A lone phenylalanine sits in a loop amid the largely polar binding site on the target, archaeal small ribosomal subunit protein eS17.

Target: MGRVRPTHIKRAAEKLMDSYSDRFSDNFEKNKKNLENLINTDSKKVKNRVAGYITSTLSSKERS

Starting antibody Fv: VH: EVQLVQSGAEVKKPGASVKVSCKASGYTNLYNLFHWVRQAPGQGLEWIGYINLRNGKTTYRRKFQGRVTMTADTSTSTVYMELSSLRSEDTAVYYCARNSVRKLRGGVLVYWGQGTLVTVSS VL: DVQVTQSPSSLSASVGDRVTITCRSSQSLLDINGDNRLSWYLHKPGKAPQLLIYEASNRASGVPDRFSGSGSGTDFTLTISSLQPEDFATYYCQQDYSSPVTFGQGTKVEIK

Predicted structure:
């Protein structure tokens, strides 16, 4: 209907990373394949954007 | 460099509880998983479970469900494992271990703490 | 639960020998990305375990070239091409294909 907004992508990605904590890494192609079994969407664009957000988030470095 | 430093050895009586800490220093992503693994004398490695640092979500091996509680303090990058109703069979070295999200999934245990000996004796 | 079983339980070898340890899984460990969810660890008494191999065949950072992993699906092998005195340890395979994470029973390698 309308375009998917960045907030919806962020929320979906964070829910996936919280629900499937052991499934993701900083590898985009592997994350994208993992999503094939974890989200129900027909939109390739939405899958790519969610995978991109997950990858970007897990590539971030944080001070402890 | 990533380091995991655990609290010191404990001596407990049967029926008591023990709480072991694991403080991470260096590089951490909030989506890292902290695992706990133990080794009883003469035995192999036994996985207990993990905790997600960001949201405190836990997954425990069924054998420990109801006796183990894992918690996290994100402000100090410290995770805790509490084991209750201790028995002599719980005597073991307890390790925390953490994954790396750099190209690896959460079950690959890249960083290990030094271990905490818990002795349960009457 | 996914079981992984090691063989042998122990072995004795001389410095310079080629050592082979096997790990067999109760089900395939090959994931949707084509990665085998099998890792190998070295453990010495009084020390923390050390990751040697991940995804069946990739050496972890800092691990000497004499350590290699092979295999796919249900059958996996850790090879030490030329055993050194510091390789006296117990070796564990571990799957992370599905929860719970499980370890093999361990293989104790003793130097003659």
């Amino acid at each position: 209907m309308g375009r998917v907004r960045p907030t919806h992508i962020k929320r979906a990605a964070e829910k996936l990373m919280d629900s499937y904590s052991d499934r993701f890494s900083d590898n985009f192609e592997k994350n994208k394949k993992n999503l094939e079994n974890l989200i129900n969407t027909d939109s390739k664009k939405v899958k790519n954007r969610v995978a991109g957000y997950i990858t970007s988030t897990l590539s971030s470095k944080e001070r402890s | 460099e990533v380091q995991l430093v655990q609290s010191g050895a404990e001596v407990k009586k049967p029926g008591a509880s023990v709480k072991v800490s694991c403080k991470a220093s260096g590089y951490t992503n909030l989506y890292n998983l902290f695992h706990w693994v133990r080794q009883a004398p003469g035995q192999g490695l036994e996985w207990i479970g993990y905790i997600n640092l960001r949201n405190g979500k836990t997954t425990y091996r069924r054998k420990f469900q109801g006796r183990v509680t894992m918690t996290a303090d994100t402000s100090t990058s410290t995770v805790y494992m509490e084991l209750s109703s201790l028995r002599s069979e719980d005597t073991a070295v307890y390790y925390c271990a953490r994954n790396s999200v750099r190209k690896l999934r959460g079950g690959v245990l890249v960083y290990w703490g030094q271990g905490t000996l818990v002795t349960v004796s009457s | 639960d996914v079981q992984v079983t090691q063989s042998p339980s122990s072995l004795s070898a001389s410095v310079g020998d080629r050592v082979t340890i096997t790990c067999r899984s109760s089900q395939s460990l090959l994931d949707i990305n084509g990665d085998n969810r099998l890792s190998w660890y070295l453990h010495k008494p009084g020390k923390a375990p050390q990751l040697l191999i991940y995804e069946a065949s990739n050496r972890a950072s800092g691990v000497p070239d004499r350590f290699s992993g092979s295999g796919s699906g249900t059958d996996f092998t850790l090879t030490i091409s030329s055993l050194q005195p510091e390789d006296f340890a117990t070796y564990y395979c571990q799957q992370d294909y599905s929860s719970p994470v499980t370890f093999g029973q361990g293989t104790k390698v003793e130097i003659k």

Every structure and binding outcome here is computed, not measured. Numbering runs sequentially along each chain, and residues not marked heavy-chain or light-chain belong to the target. Each variant is built on and compared with the baseline, the best design so far.

## Variant 1

Problem: Heavy-chain R54 forms salt bridges with E14 and D18, while heavy-chain R105 lies against like-charged R23. Do heavy-chain R54→K and R105→H make a weaker or stronger partner?

Solution: Weaker, the prediction suggests. The modelled complex is too uncertain to explain why.

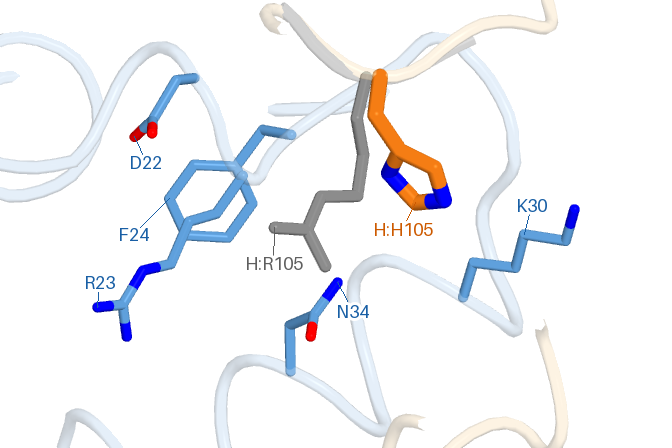
Heavy-chain R105→H near D22 and R23, with the old side chain gray, the new orange and target residues blue. These views use one predicted model apiece and draw its polar contacts as dashes; the text goes by what most predictions agree on, which may be fewer bonds.

## Variant 2

Problem: Heavy-chain K103 hydrogen-bonds to D26 through its backbone, and light-chain I32 rests on K33. What is the expected binding consequence of heavy-chain K103→Y with light-chain I32→Q?

Solution: Decline. Without a dependable structure, the cause stays open.

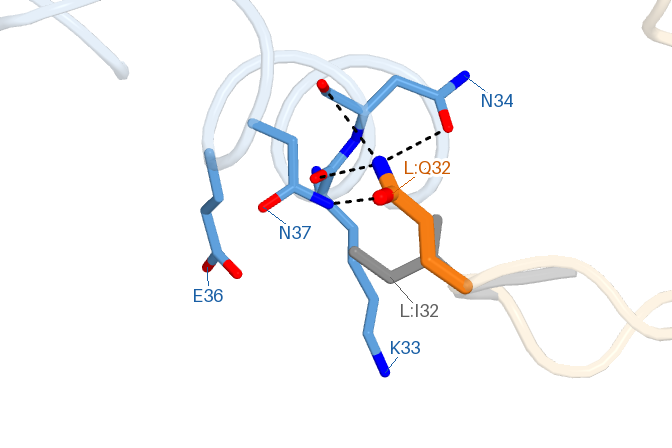
Light-chain I32→Q near K33 and N34.

## Variant 3

Problem: Heavy-chain N52, in CDR-H2, hydrogen-bonds to S21; heavy-chain G107, in CDR-H3, has no stable contact. What verdict would you give heavy-chain N52→I with G107→N?

Solution: Favourable; predicted binding goes up, and this becomes the baseline. Isoleucine rests against S21 and the new asparagine hydrogen-bonds to D22. Either could account for the gain.

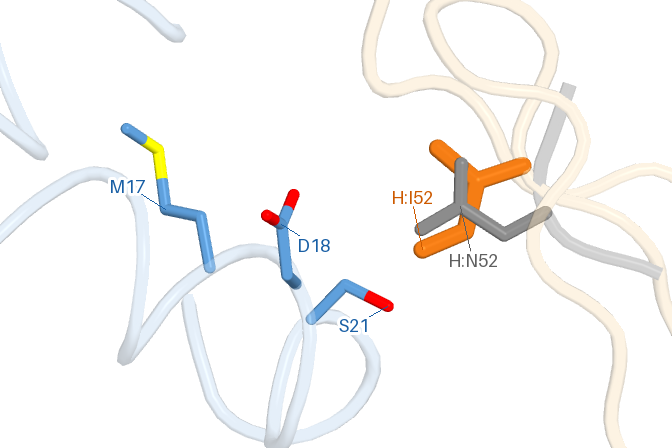
Heavy-chain N52→I near M17, D18 and S21.

## Variant 4

Problem: Heavy-chain I52 touches S21, while light-chain S98 has no lasting contact. Do heavy-chain I52→N and light-chain S98→T weaken or strengthen binding?

Solution: They are predicted to weaken it. Asparagine only grazes M17, D18 and S21, and threonine stays unengaged, suggesting that the isoleucine's packing is useful.

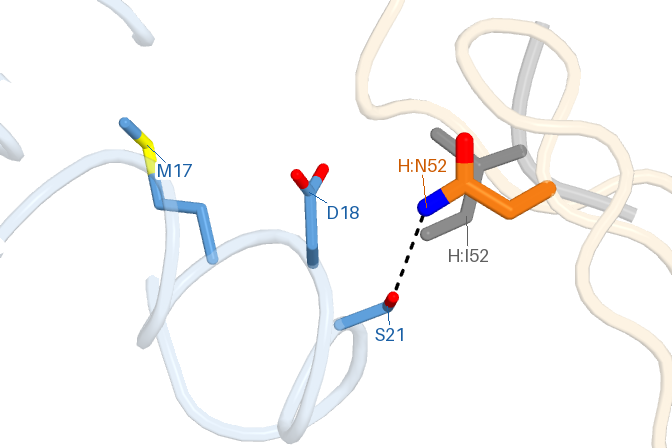
Heavy-chain I52→N near M17, D18 and S21.

## Variant 5

Problem: Heavy-chain Y50 leans on D22. Heavy-chain V101 touches L58 and shares a backbone hydrogen bond with D26. Which word describes the predicted effect of heavy-chain Y50→R with V101→Y?

Solution: Improvement. Both substitutions join the baseline. Arginine forms a salt bridge with D22. The new tyrosine keeps valine's contacts, reaches F24 and S25, and hydrogen-bonds to the S21 backbone. Charge pairing and broader packing may both contribute.

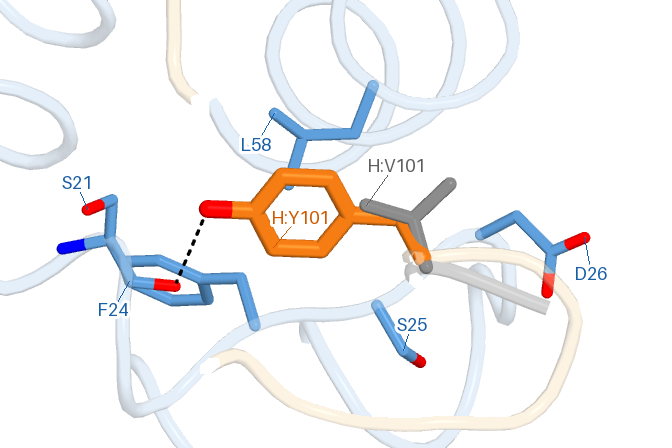
Heavy-chain V101→Y near S21, F24, S25 and L58.

## Variant 6

Problem: Heavy-chain Y31, in CDR-H1, covers M17, T57 and L58; heavy-chain N55 hydrogen-bonds to D18. How would you judge heavy-chain Y31→W with N55→Y?

Solution: Neutral; computed binding is about flat, so the baseline stays. Tryptophan covers the same patch plus E14, and the new tyrosine lies against D18. Both positions seem to have room for more bulk.

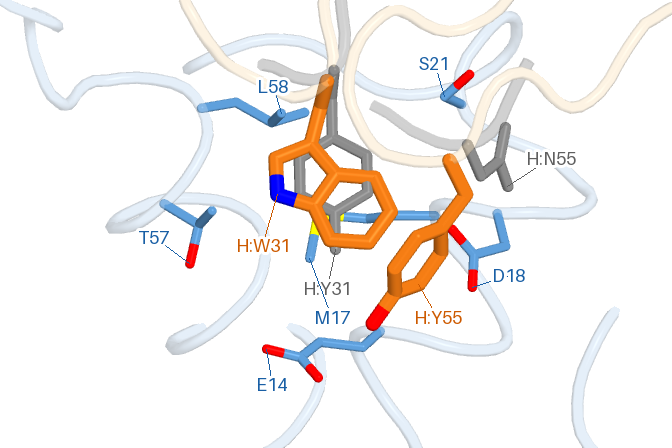
Heavy-chain Y31→W and N55→Y near E14, M17, D18 and L58.

## Variant 7

Problem: Heavy-chain G26 makes a backbone hydrogen bond to S64, and heavy-chain Y31 covers the M17 patch. Is the heavy-chain G26→Y, Y31→R variant a weaker or stronger partner?

Solution: Weaker, as modelled. The new tyrosine merely brushes R63 and S64. Arginine forms salt bridges with E14 and D18 and touches M17 and L58, but loses T57. These bridges apparently cannot offset losing the ring or glycine's hydrogen bond.

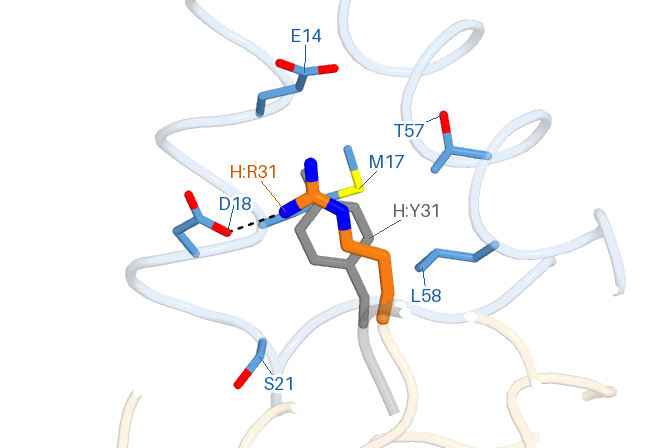
Heavy-chain Y31→R near E14, M17, D18 and L58.

## Variant 8

Problem: Heavy-chain N29 hydrogen-bonds to the T57 and S60 backbones; heavy-chain R105 bonds to the D22 backbone and touches R23. Give a verdict on the expected effect of heavy-chain N29→L with R105→P.

Solution: Decline. Leucine meets L58 and S60, while proline skims D22 through S25. Neither side chain can donate a hydrogen bond, a likely cost.

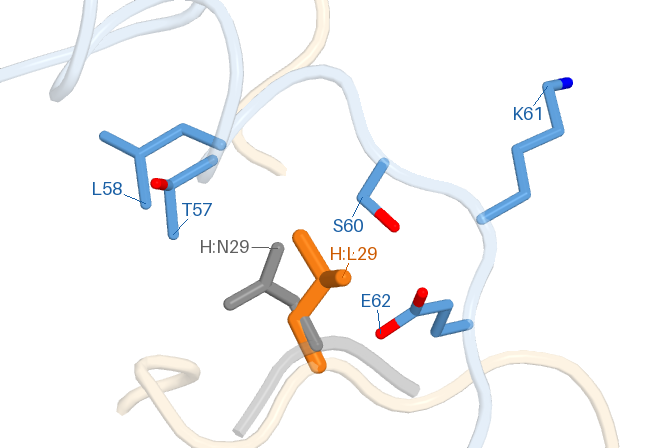
Heavy-chain N29→L near T57, L58 and S60.

## Variant 9

Problem: Heavy-chain Y101 spans S21, F24 through D26, and L58; heavy-chain N107 now only grazes D22. What is your verdict on heavy-chain Y101→L with N107→L?

Solution: Unfavourable; predicted binding goes down. Heavy-chain L107 presses against D22, but heavy-chain L101 retains only the D26 and L58 contacts, as valine does. The ring's reach is probably missed.

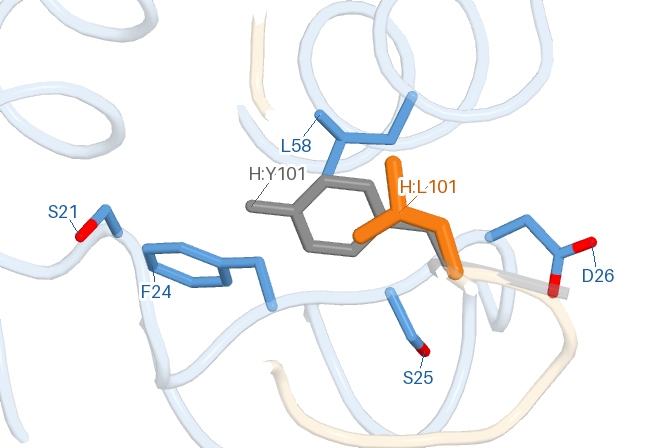
Heavy-chain Y101→L near F24, D26 and L58.

## Variant 10

Problem: Heavy-chain Y101 and R105 hydrogen-bond to the S21 and D22 backbones, respectively. Do heavy-chain Y101→F and R105→S give a weaker or stronger partner?

Solution: Apparently neither, by prediction, and the baseline stands. Phenylalanine contacts S21, S25 and L58 and keeps the D26 backbone bond, while serine hardly reaches D22 and F24. Both tyrosine's hydroxyl and the arginine seem dispensable.

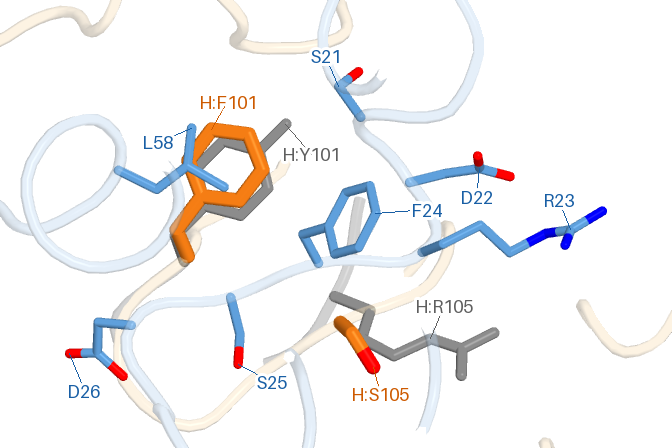
Heavy-chain Y101→F and R105→S near S21, D22, S25 and L58.

## Variant 11

Problem: Heavy-chain Y27 rests on K61, and heavy-chain R54 pairs with D18. Sum up the predicted consequence of heavy-chain Y27→F with R54→E.

Solution: Decline, and a large one. Neither new residue holds a contact, the antibody shifts, and heavy-chain N29 loses its T57 bond. Repulsion of glutamate by E14 and D18 is plausible, though the missing hydroxyl may also matter.

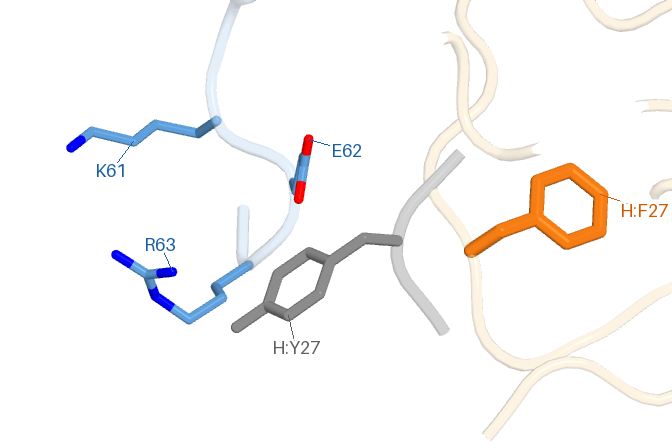
Heavy-chain Y27→F near K61, E62 and R63.

## Variant 12

Problem: Heavy-chain K57 hydrogen-bonds to the S19 backbone, and heavy-chain N107 brushes D22. What verdict fits heavy-chain K57→R with N107→I?

Solution: Unfavourable; computed binding falls. Arginine scarcely meets D18 and S19, and isoleucine sits against D22. Elsewhere, contacts form with E62 but lapse at S60 and K61. Lost hydrogen bonds, or a nonpolar group beside a carboxylate, may be responsible.

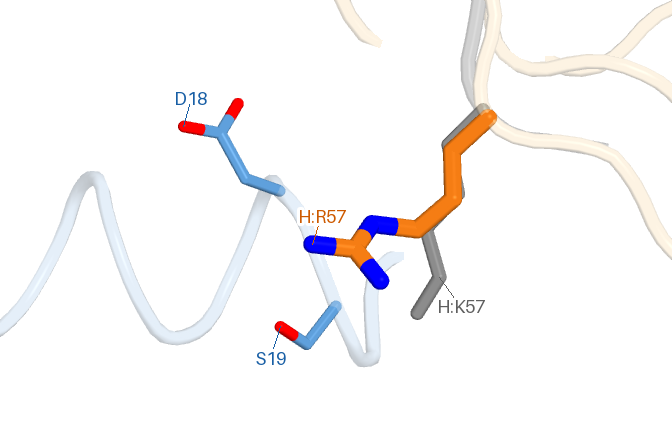
Heavy-chain K57→R near D18 and S19.

## Variant 13

Problem: Heavy-chain Y31 covers the M17 patch, and heavy-chain L33 lies against S21 and D22. Is the heavy-chain Y31→F, L33→D variant weaker or stronger?

Solution: Far weaker, the prediction indicates. Phenylalanine keeps the patch and adds E14. Aspartate hydrogen-bonds to S21 but gives up leucine's packing and puts negative charge near D22, making it the likelier cause.

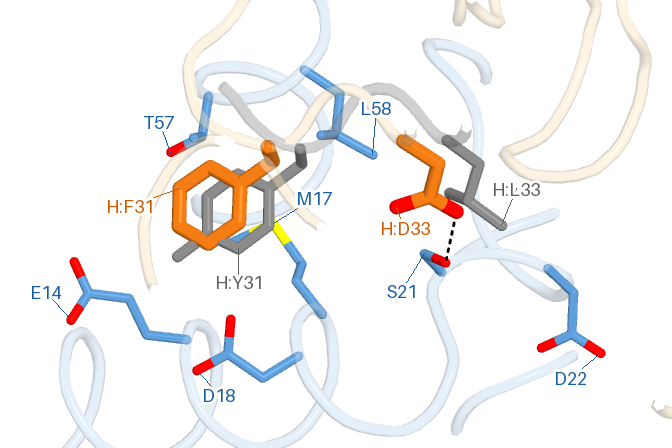
Heavy-chain Y31→F and L33→D near M17, S21 and D22.

## Variant 14

Problem: Heavy-chain N29 bonds to the T57 and S60 backbones, and heavy-chain Y101 spans the F24 loop and L58. Briefly, what is expected from heavy-chain N29→Y with Y101→D?

Solution: Steep decline. The new tyrosine lies along S59 through K61, aspartate finds no stable partner, and salt bridges to D18 and K30 disappear. Lost bonds, lost ring packing and repulsion from D26 could all contribute.

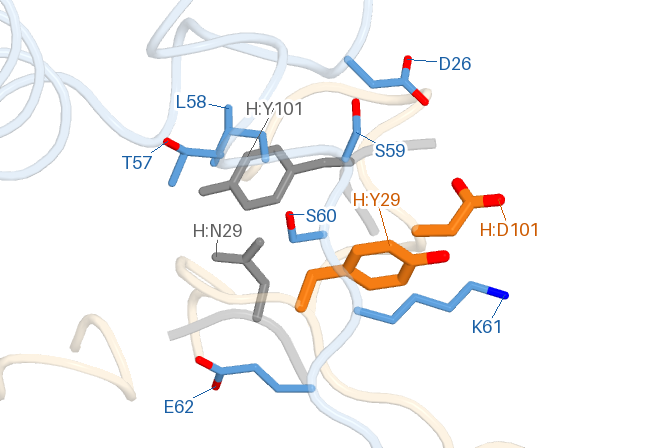
Heavy-chain N29→Y and Y101→D near D26, L58 and S60.

## Variant 15

Problem: Heavy-chain T28 shares a backbone hydrogen bond with E62, and heavy-chain R102 now only skims D26. How would you rate heavy-chain T28→N with R102→H?

Solution: Neutral; predicted binding is roughly flat, and neither substitution is kept. Asparagine loses the E62 bond and grazes K61, while histidine hydrogen-bonds to D26. The changes may cancel, or both may matter little.

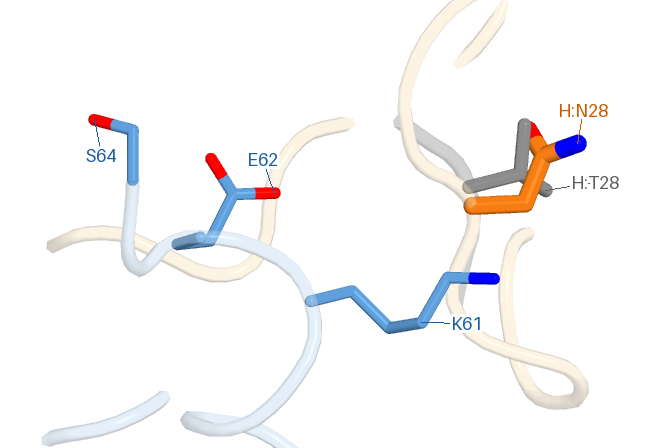
Heavy-chain T28→N near K61, E62 and S64.

## Variant 16

Problem: Heavy-chain Y31 covers M17, T57 and L58; light-chain I32 touches K33 and N34. Do heavy-chain Y31→K and light-chain I32→Y make a weaker or stronger partner?

Solution: Much weaker, as computed. No reliable arrangement emerges, so contacts cannot explain the drop.

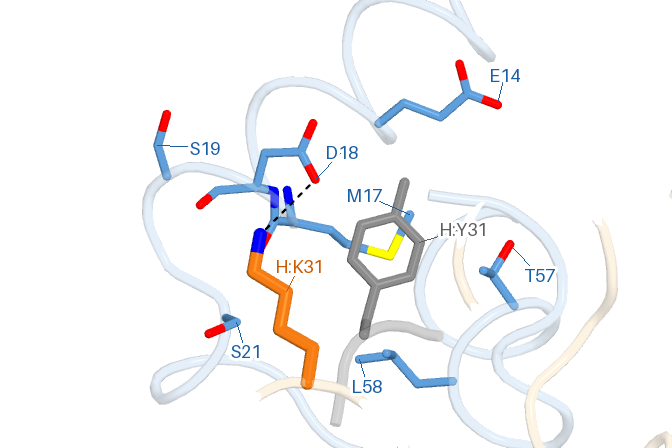
Heavy-chain Y31→K near M17, T57 and L58.

## The best design

Variant 5 ranks highest, carrying heavy-chain Y50→R, N52→I, V101→Y and G107→N. It is predicted to bind far better than the start, with moderate confidence in its modelled interface.

Final sequence: VH: EVQLVQSGAEVKKPGASVKVSCKASGYTNLYNLFHWVRQAPGQGLEWIGRIILRNGKTTYRRKFQGRVTMTADTSTSTVYMELSSLRSEDTAVYYCARNSYRKLRGNVLVYWGQGTLVTVSS VL: DVQVTQSPSSLSASVGDRVTITCRSSQSLLDINGDNRLSWYLHKPGKAPQLLIYEASNRASGVPDRFSGSGSGTDFTLTISSLQPEDFATYYCQQDYSSPVTFGQGTKVEIK

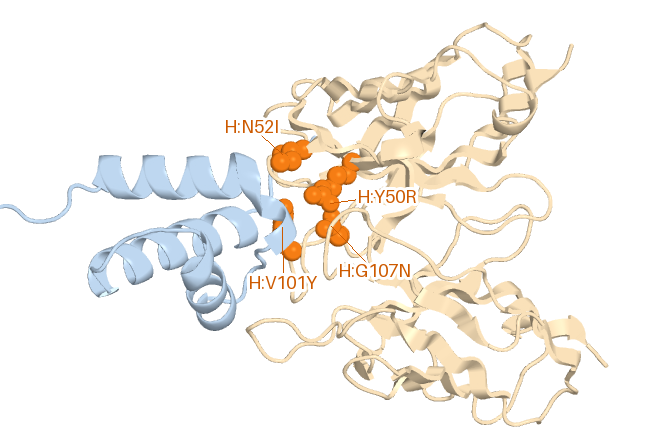
The final complex, with the target pale blue, the binder pale orange and side chains that differ from the start as orange spheres.

Because substitutions come in pairs, preferences at single positions are inferences. The predictions favour aromatic rings at heavy-chain 31, over M17, T57 and L58, and at heavy-chain 101, between L58 and the F24 loop. They favour arginines at heavy-chain 50 and 54 opposite D22 and D18, nonpolar side chains at heavy-chain 33 and 52, and hydrogen-bond donors at heavy-chain 29, 57 and 107. Light-chain I32 rests on K33 and N34, while light-chain D35 and E55, both untested, pair with K30.

The predictions argue against replacing those rings with aliphatic or charged side chains, or those donors with nonpolar ones. Above all, they disfavour acidic residues at heavy-chain 33, 54 and 101, which face the target's own carboxylates.